Shaping a nanobody against a C-type lectin domain

The target is a C-type lectin domain-containing protein from Panagrolaimus davidi, possibly a single domain of it. Its binding site spans strands and loops rich in aromatic residues.

Target sequence: MTCDYARKLCSNLSSTLTSIHSAKENIFIAGISLSNEYNATAYTAIGLIGEKNTWKWLDGTAYNFTNMYYWDDQIGTPKDGFCAYMRTQAQDIYLSTWFKHEVNFRGFKQAVCKMNANL

Starting nanobody: QVQLVESGGGLVQAGGSLRLSCAASGFKYRILADAWYRQAPGKEREWVAAIAYNSGKTRYADSVKGRFTISRDNAKNTVYLQMNSLKPEDTAVYYCNVEESDDYGRTYNYWGQGTQVTVSA

Folding the sequences together gives this model.
Amino acid sequence: MTCDYARKLCSNLSSTLTSIHSAKENIFIAGISLSNEYNATAYTAIGLIGEKNTWKWLDGTAYNFTNMYYWDDQIGTPKDGFCAYMRTQAQDIYLSTWFKHEVNFRGFKQAVCKMNANL
Amino acid sequence: QVQLVESGGGLVQAGGSLRLSCAASGFKYRILADAWYRQAPGKEREWVAAIAYNSGKTRYADSVKGRFTISRDNAKNTVYLQMNSLKPEDTAVYYCNVEESDDYGRTYNYWGQGTQVTVSA
């Protein structure tokens, strides 16, 4: 699935792609998303989007925690047209780490939705 | 073009040691991680060990923990697998894997030709 499909999936459940605000929450999200598939990278969509050279959570919460992979400001740098995913394959050296991804690329097998507060 | 050249396989008695090497060249983008996989006849390829390029963090399959050590020389673009206390069940073709990422989040996986490790009882 793409980032846009994952956003729609959560919206159809009266939910939003999850935000993540601590290392403890990050480990929890990775754990519930864990995949044992060996033939494909287990990527999980999260609610991070690049906008005006900043990362923002789709649920409007503060961007106060990151587990984004950075290399020379190139791979982890926010831009319009990018979203993020978490690696969630059990044997991945980057398990629970976030990676930048172009919004129109297919690459996610699943998504984590967080229920909207005060429904 | 990307090339992975594996070496160091061979025949060894149980309890012995071997060191595998994988020399890598020709990458266009950024290396994320190196890994070793193995495949015994009639079985699926299984993950053995991995190392993160940037941090040097390592991970091991439970079956090899405490016996195998993965390491990397970033200057030589070479990854190693030190295999100690070898057992007959370690007999397999061992494959080097390198993962690369571009600036757009696309990843590319490269595989070596494999090197045979045979552990006699």
């Amino acid at each position: 699935m793409t980032c846009d499909y994952a956003r729609k999936l959560c919206s159809n459940l009266s939910s939003t792609l999850t935000s993540i605000h601590s290392a403890k929450e990050n480990i929890f999200i990775a754990g519930i998303s864990l995949s044992n598939e060996y033939n494909a990278t287990a990527y999980t969509a999260i609610g991070l989007i690049g906008e005006k050279n900043t990362w923002k959570w789709l649920d409007g919460t503060a961007y106060n925690f990151t587990n984004m992979y950075y290399w020379d400001d190139q791979i982890g740098t926010p831009k319009d047209g990018f979203c993020a995913y978490m690696r969630t394959q059990a044997q991945d050296i980057y398990l629970s780490t976030w990676f930048k991804h172009e919004v129109n690329f297919r690459g996610f097998k699943q998504a984590v939705c967080k229920m909207n507060a005060n429904l | 073009q990307v090339q992975l050249v594996e070496s160091g396989g061979g025949l060894v008695q149980a309890g012995g040691s071997l060191r595998l090497s994988c020399a890598a060249s020709g990458f266009k983008y950024r290396i994320l991680a190196d890994a070793w996989y193995r495949q015994a006849p009639g079985k699926e390829r299984e993950w053995v060990a991995a190392i993160a390029y940037n941090s040097g963090k390592t991970r091991y399959a439970d079956s090899v923990k405490g016996r195998f050590t993965i390491s990397r020389d970033n200057a030589k673009n070479t990854v190693y697998l030190q295999m100690n206390s070898l057992k007959p069940e370690d007999t397999a073709v061992y494959y080097c894997n390198v993962e690369e990422s571009d600036d757009y989040g696309r990843t590319y996986n490269y595989w070596g030709q494999g090197t045979q490790v045979t552990v006699s009882a």

All structures and outcomes here are computed predictions, and no binding has been measured. Numbering is sequential along each chain, and residues belong to the nanobody unless labeled as the target's.

Initially, Arg30 and Leu32 of CDR1 lie against target Trp71 and Tyr69, respectively. CDR2 meets the target loop from Ala90 to Tyr94. In CDR3, Glu99 forms a salt bridge with target Arg87, and Tyr104 pairs backbone to backbone with target Glu102. Each variant is compared with its parent, the best design so far.

1. With p.Ala50Val + p.Tyr53Arg + p.Asp103Arg, predicted affinity is essentially unchanged. Val50 rests on target Ile93, Arg53 replaces tyrosine against target Trp71, and Arg103 reaches target Gln74 and makes a backbone hydrogen bond with target Lys100. The added contacts bring no net benefit, and the parent stays.

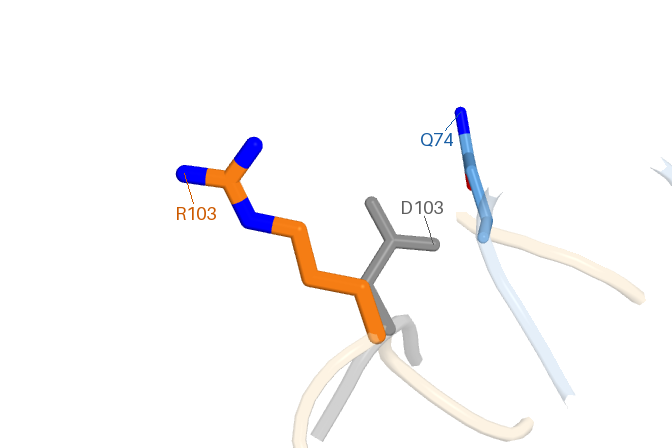
The p.Asp103Arg mutation near target Gln74, with the old side chain gray, the new one orange and the target blue. Here and below, any dashes link polar atoms that lie close in one sampled model; the text counts only contacts that most of the models share.

2. The pair p.Arg30Phe + p.Gly105Pro lowers predicted affinity and is discarded. Phe30 keeps target Trp71 and Ile75 but loses target Gln74. Pro105 meets target Ile75 and Lys100, while Tyr104 trades its backbone pairing with target Glu102 for another hydrogen bond. Proline may distort CDR3, though either mutation could be responsible.

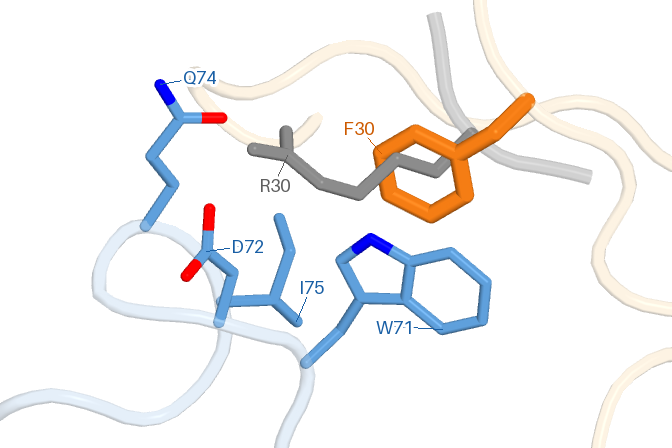
The p.Arg30Phe mutation beside target Trp71, Asp72, Gln74 and Ile75.

3. With p.Arg106Tyr, predicted affinity rises. Arginine lies against target Phe105 alone, whereas tyrosine also covers target His101 and Glu102 and hydrogen-bonds to the latter. A ring with a polar tip appears to suit this partly aromatic, partly charged patch. This variant becomes the parent.

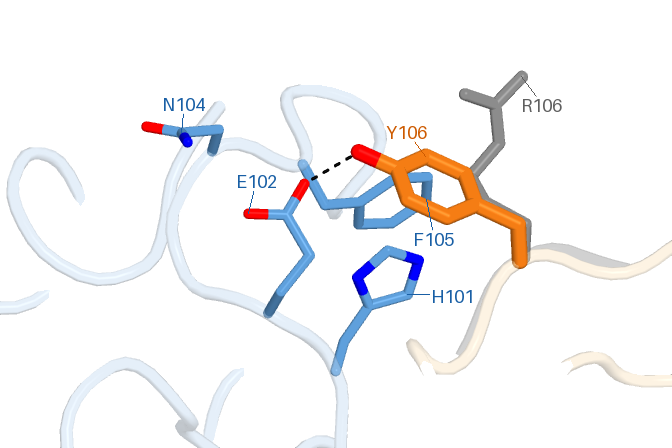
The p.Arg106Tyr mutation among target His101, Glu102, Asn104 and Phe105.

4. Introducing p.Asp103Tyr + p.Tyr104Asp raises predicted affinity, and both mutations are kept. Tyr103 leans on target Gln74, where aspartate made little contact. Asp104 preserves the backbone bonds to target His101 and Glu102, which evidently need no ring. The new packing is a plausible cause, but the pair does not isolate it.

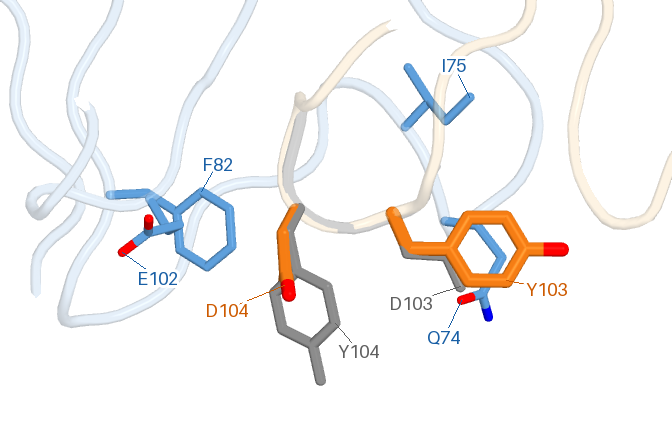
The p.Asp103Tyr + p.Tyr104Asp mutations with target Gln74, Ile75, Phe82 and Glu102.

5. With p.Gly105Pro alone, predicted affinity falls sharply. Proline adds contact with target Ile75 and Lys100, but neighboring Asp104 loses its backbone bonds to target His101 and Glu102. The rigid ring probably disturbs the loop shape that these bonds require, and glycine stays.

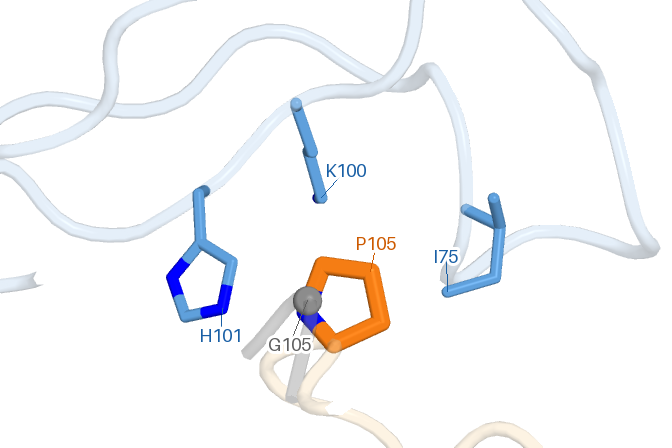
The p.Gly105Pro mutation beside target Ile75, Lys100 and His101.

6. For p.Tyr53Arg + p.Asn54Asp + p.Thr107Leu, predicted affinity rises, giving a new parent. Leu107 settles against target Tyr43, which threonine only grazed, plausibly burying more nonpolar surface. Positions 53 and 54 leave target Trp71. Asp54 touches target Tyr69 without asparagine's hydrogen bond, while Arg30 bonds to that tyrosine and gives up a salt bridge with target Asp72. No single mutation can be credited.

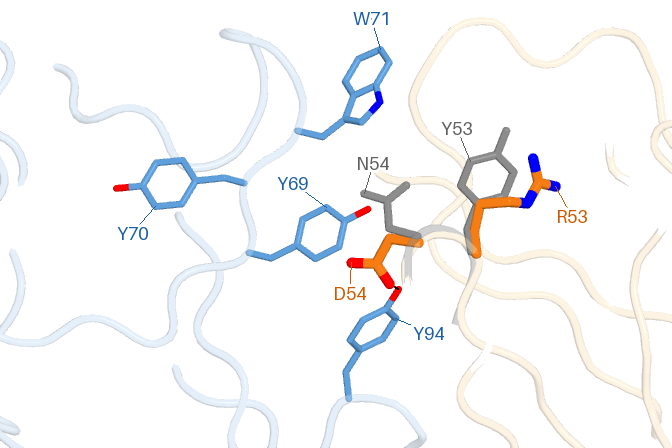
The p.Tyr53Arg + p.Asn54Asp mutations near target Tyr69, Trp71 and Tyr94.

7. The combination p.Arg30Asn + p.Gly105Ile + p.Leu107Ile brings a steep fall in predicted affinity and is dropped. The shorter Asn30 lacks the hydrogen bond to target Tyr69, and Ile107 scarcely reaches target Tyr43. Ile105 retains its backbone bond to target His101. A new salt bridge from Asp104 to target Lys100 does not compensate.

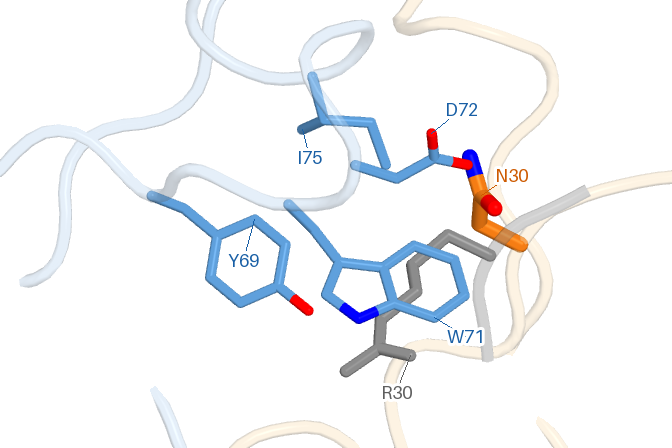
The p.Arg30Asn mutation with target Tyr69, Trp71, Asp72 and Ile75.

8. With p.Asp54Ser + p.Asp102Gly + p.Leu107Met, predicted affinity falls far, so the parent stands. Ser54 still touches target Tyr69, but Met107 shifts from target Tyr43 to target Phe99, and Tyr106 loses its hydrogen bond. Asp102 had little contact to lose, although glycine there might loosen CDR3.

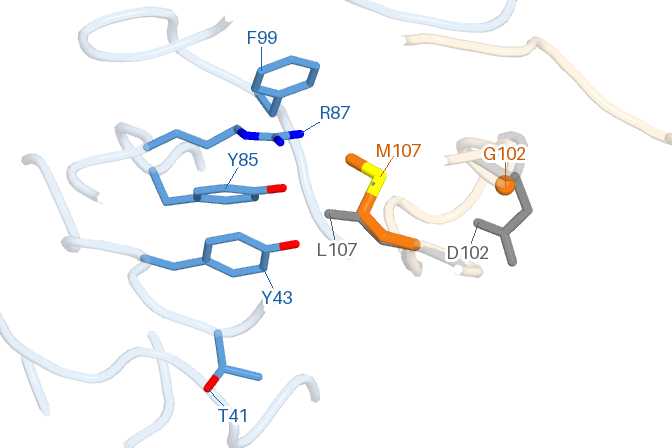
The p.Asp102Gly + p.Leu107Met mutations with target Tyr43, Tyr85, Arg87 and Phe99.

9. The variant p.Leu32Val + p.Ser101Arg has much lower predicted affinity and is set aside. The smaller Val32 no longer reaches target Phe99. Arg101 does, and hydrogen-bonds to target Tyr85, but it also brings positive charge close to target Arg87. Lost packing and repulsion may both contribute.

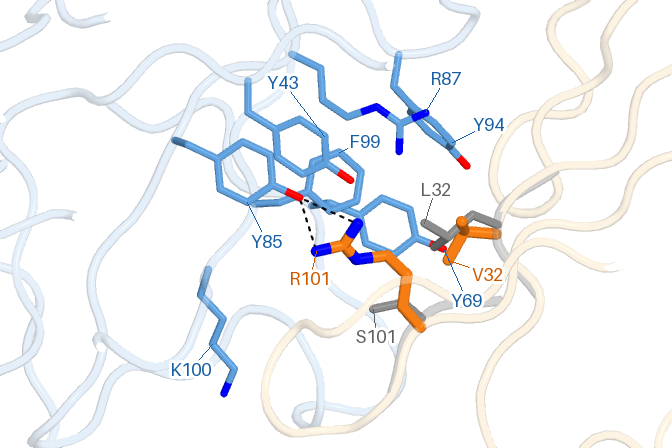
The p.Leu32Val + p.Ser101Arg mutations among target Tyr69, Tyr85, Arg87, Tyr94 and Phe99.

10. After p.Asp34Met + p.Ala52Thr + p.Lys57Arg, predicted affinity holds about level, and the parent is retained. Position 34 makes no lasting contact with either side chain. Thr52 adds packing against target Ile93, while Arg57 exchanges packing there for a hydrogen bond to the backbone. These CDR2 changes seem to be tolerated.

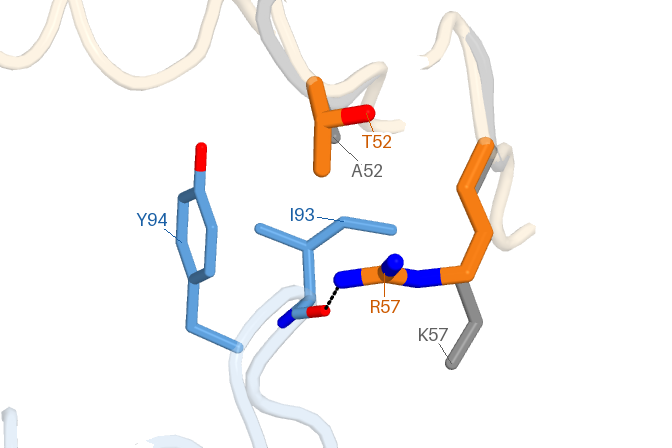
The p.Ala52Thr + p.Lys57Arg mutations beside target Ile93 and Tyr94.

11. With p.Tyr103Glu, predicted affinity falls steeply. Glutamate only skims target Gln74, and framework residues Tyr37 and Arg45 lose contact with target Asn39. Since aspartate also made little contact here, a broad side chain appears to serve better than an acidic one. Tyr103 stays.

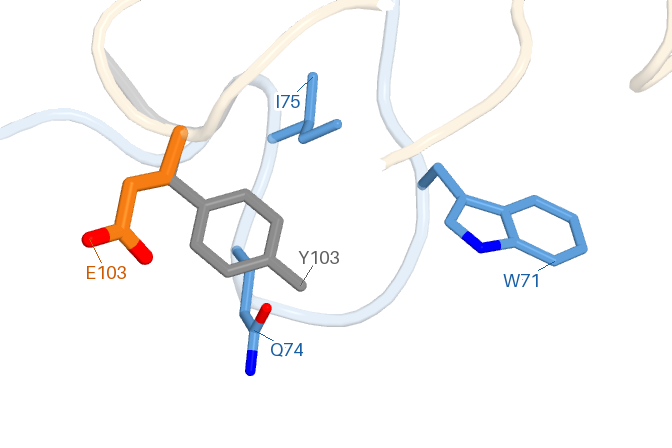
The p.Tyr103Glu mutation near target Trp71, Gln74 and Ile75.

12. The single mutation p.Tyr106Val causes a large fall in predicted affinity and is rejected. Valine merely brushes target His101, giving up target Phe105 and both the packing and the hydrogen bond with target Glu102. Together with the earlier gain over arginine, this suggests that tyrosine's shape and chemistry fit the patch particularly well.

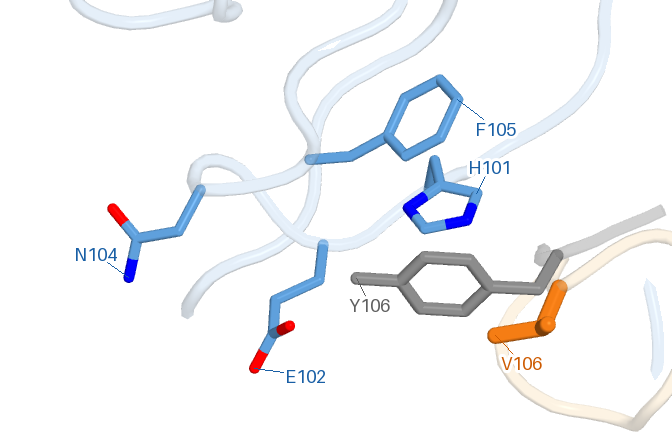
The p.Tyr106Val mutation among target His101, Glu102, Asn104 and Phe105.

13. For p.Gly105Leu, predicted affinity falls sharply, and glycine is retained. Leucine touches target Ile75 and Lys100 but forfeits the backbone bond to target His101, while Arg30 and Ala52 also lose contacts. As with proline, extra packing fails to help, suggesting that a side chain here disturbs how the nanobody sits.

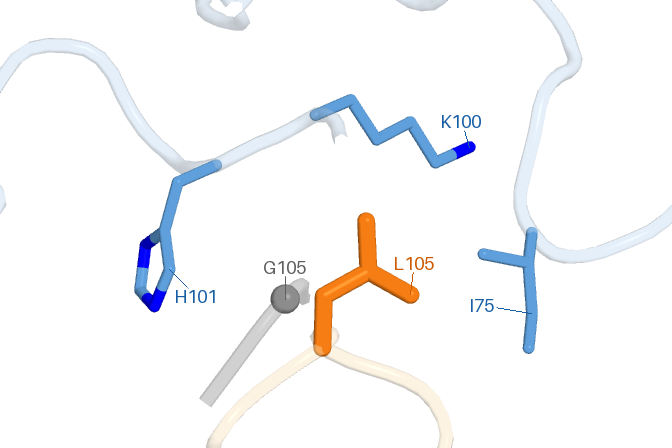
The p.Gly105Leu mutation beside target Ile75, Lys100 and His101.

14. Combining p.Arg59Ala + p.Glu99Arg greatly lowers predicted affinity, and neither is kept. Alanine cannot replace arginine's hydrogen bonds to the backbone of target Ala90, Gln91 and Asp92. At position 99, the salt bridge with target Arg87 becomes an encounter between like charges. Both changes look costly, though their shares are unknown.

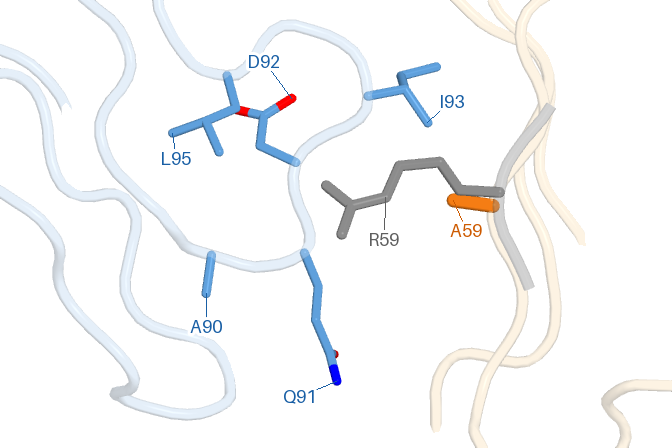
The p.Arg59Ala mutation with target Ala90, Gln91, Asp92 and Ile93.

15. With p.Lys57Val + p.Asp104Ser + p.Leu107His, predicted affinity falls, leaving the parent in place. Val57 largely withdraws from target Ile93. His107 leaves target Tyr43 for target Phe99 and a hydrogen bond to target Arg87. Ser104 preserves aspartate's contacts, so lost packing at the other two positions is the likelier cause.

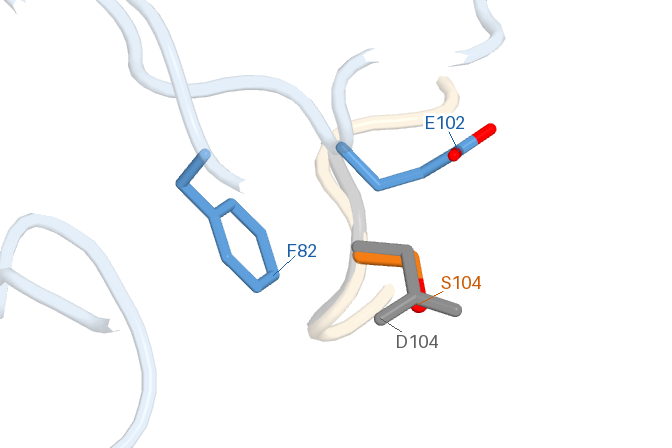
The p.Asp104Ser mutation near target Phe82 and Glu102.

16. For p.Tyr103Trp + p.Asp104Asn + p.Gly105Ala, predicted affinity falls far below that of the parent, which stays. Trp103 adds contact with target Trp71, and Ala105 with target Lys100, but Asn104 loses the backbone bonds to target His101 and Glu102. Disrupted backbone pairing may outweigh the extra packing.

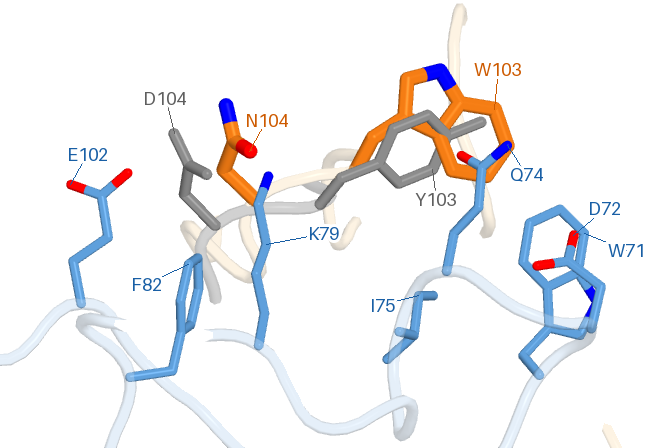
The p.Tyr103Trp + p.Asp104Asn mutations with target Trp71, Gln74, Phe82 and Glu102.

17. With p.Tyr103Phe + p.Gly105Tyr, predicted affinity falls steeply, and the variant is dropped. Phe103 keeps target Gln74 and adds target Ile75, while Tyr105 keeps its backbone bond and touches target Glu102. These local contacts do not explain the fall, although Arg30 loses its bond to target Tyr69 and the framework releases target Asn39.

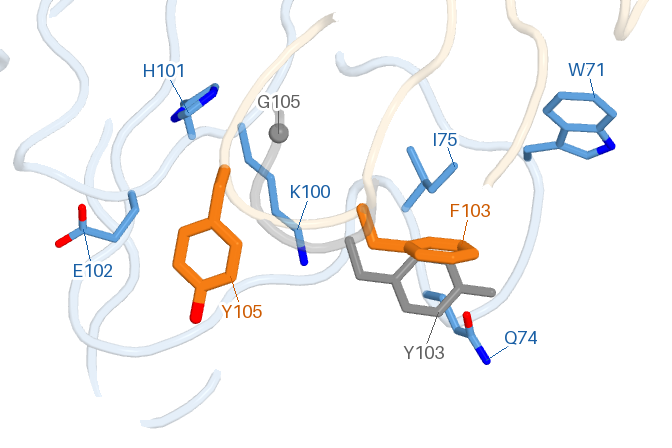
The p.Tyr103Phe + p.Gly105Tyr mutations with target Gln74, Ile75, His101 and Glu102.

The best design is variant 6, with predicted affinity far above that of the start and a confidently modeled interface. It carries p.Tyr53Arg + p.Asn54Asp + p.Asp103Tyr + p.Tyr104Asp + p.Arg106Tyr + p.Thr107Leu.

Final sequence: QVQLVESGGGLVQAGGSLRLSCAASGFKYRILADAWYRQAPGKEREWVAAIARDSGKTRYADSVKGRFTISRDNAKNTVYLQMNSLKPEDTAVYYCNVEESDYDGYLYNYWGQGTQVTVSA

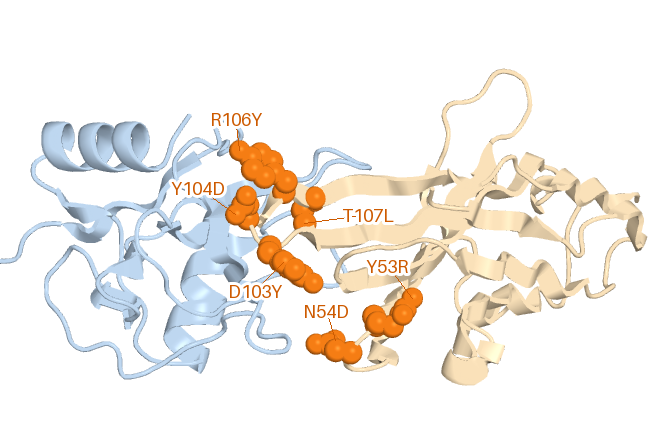
The final complex, with the target pale blue, the nanobody pale orange and side chains that differ from the start as orange spheres.

The predictions favor a CDR3 whose positions 104 and 105 make backbone hydrogen bonds along target His101 and Glu102, flanked by tyrosines: Tyr103 against target Gln74, and Tyr106 across target His101, Glu102 and Phe105. Tyrosine, aspartate and serine can all maintain the bonds at 104. Glycine is preferred at 105, where every replacement tried, alone or in combination, accompanies lower predicted affinity.

On evidence from combined mutations only, the predictions also favor leucines at 32 and 107 against the target's aromatic rings, Arg30 bonding to target Tyr69, Arg59 bonding to the target loop backbone, and Glu99 opposite target Arg87. They argue against positive charge near target Arg87, an acidic residue at 103, a small side chain such as valine at 106, and extra packing gained at the expense of CDR3's backbone bonds.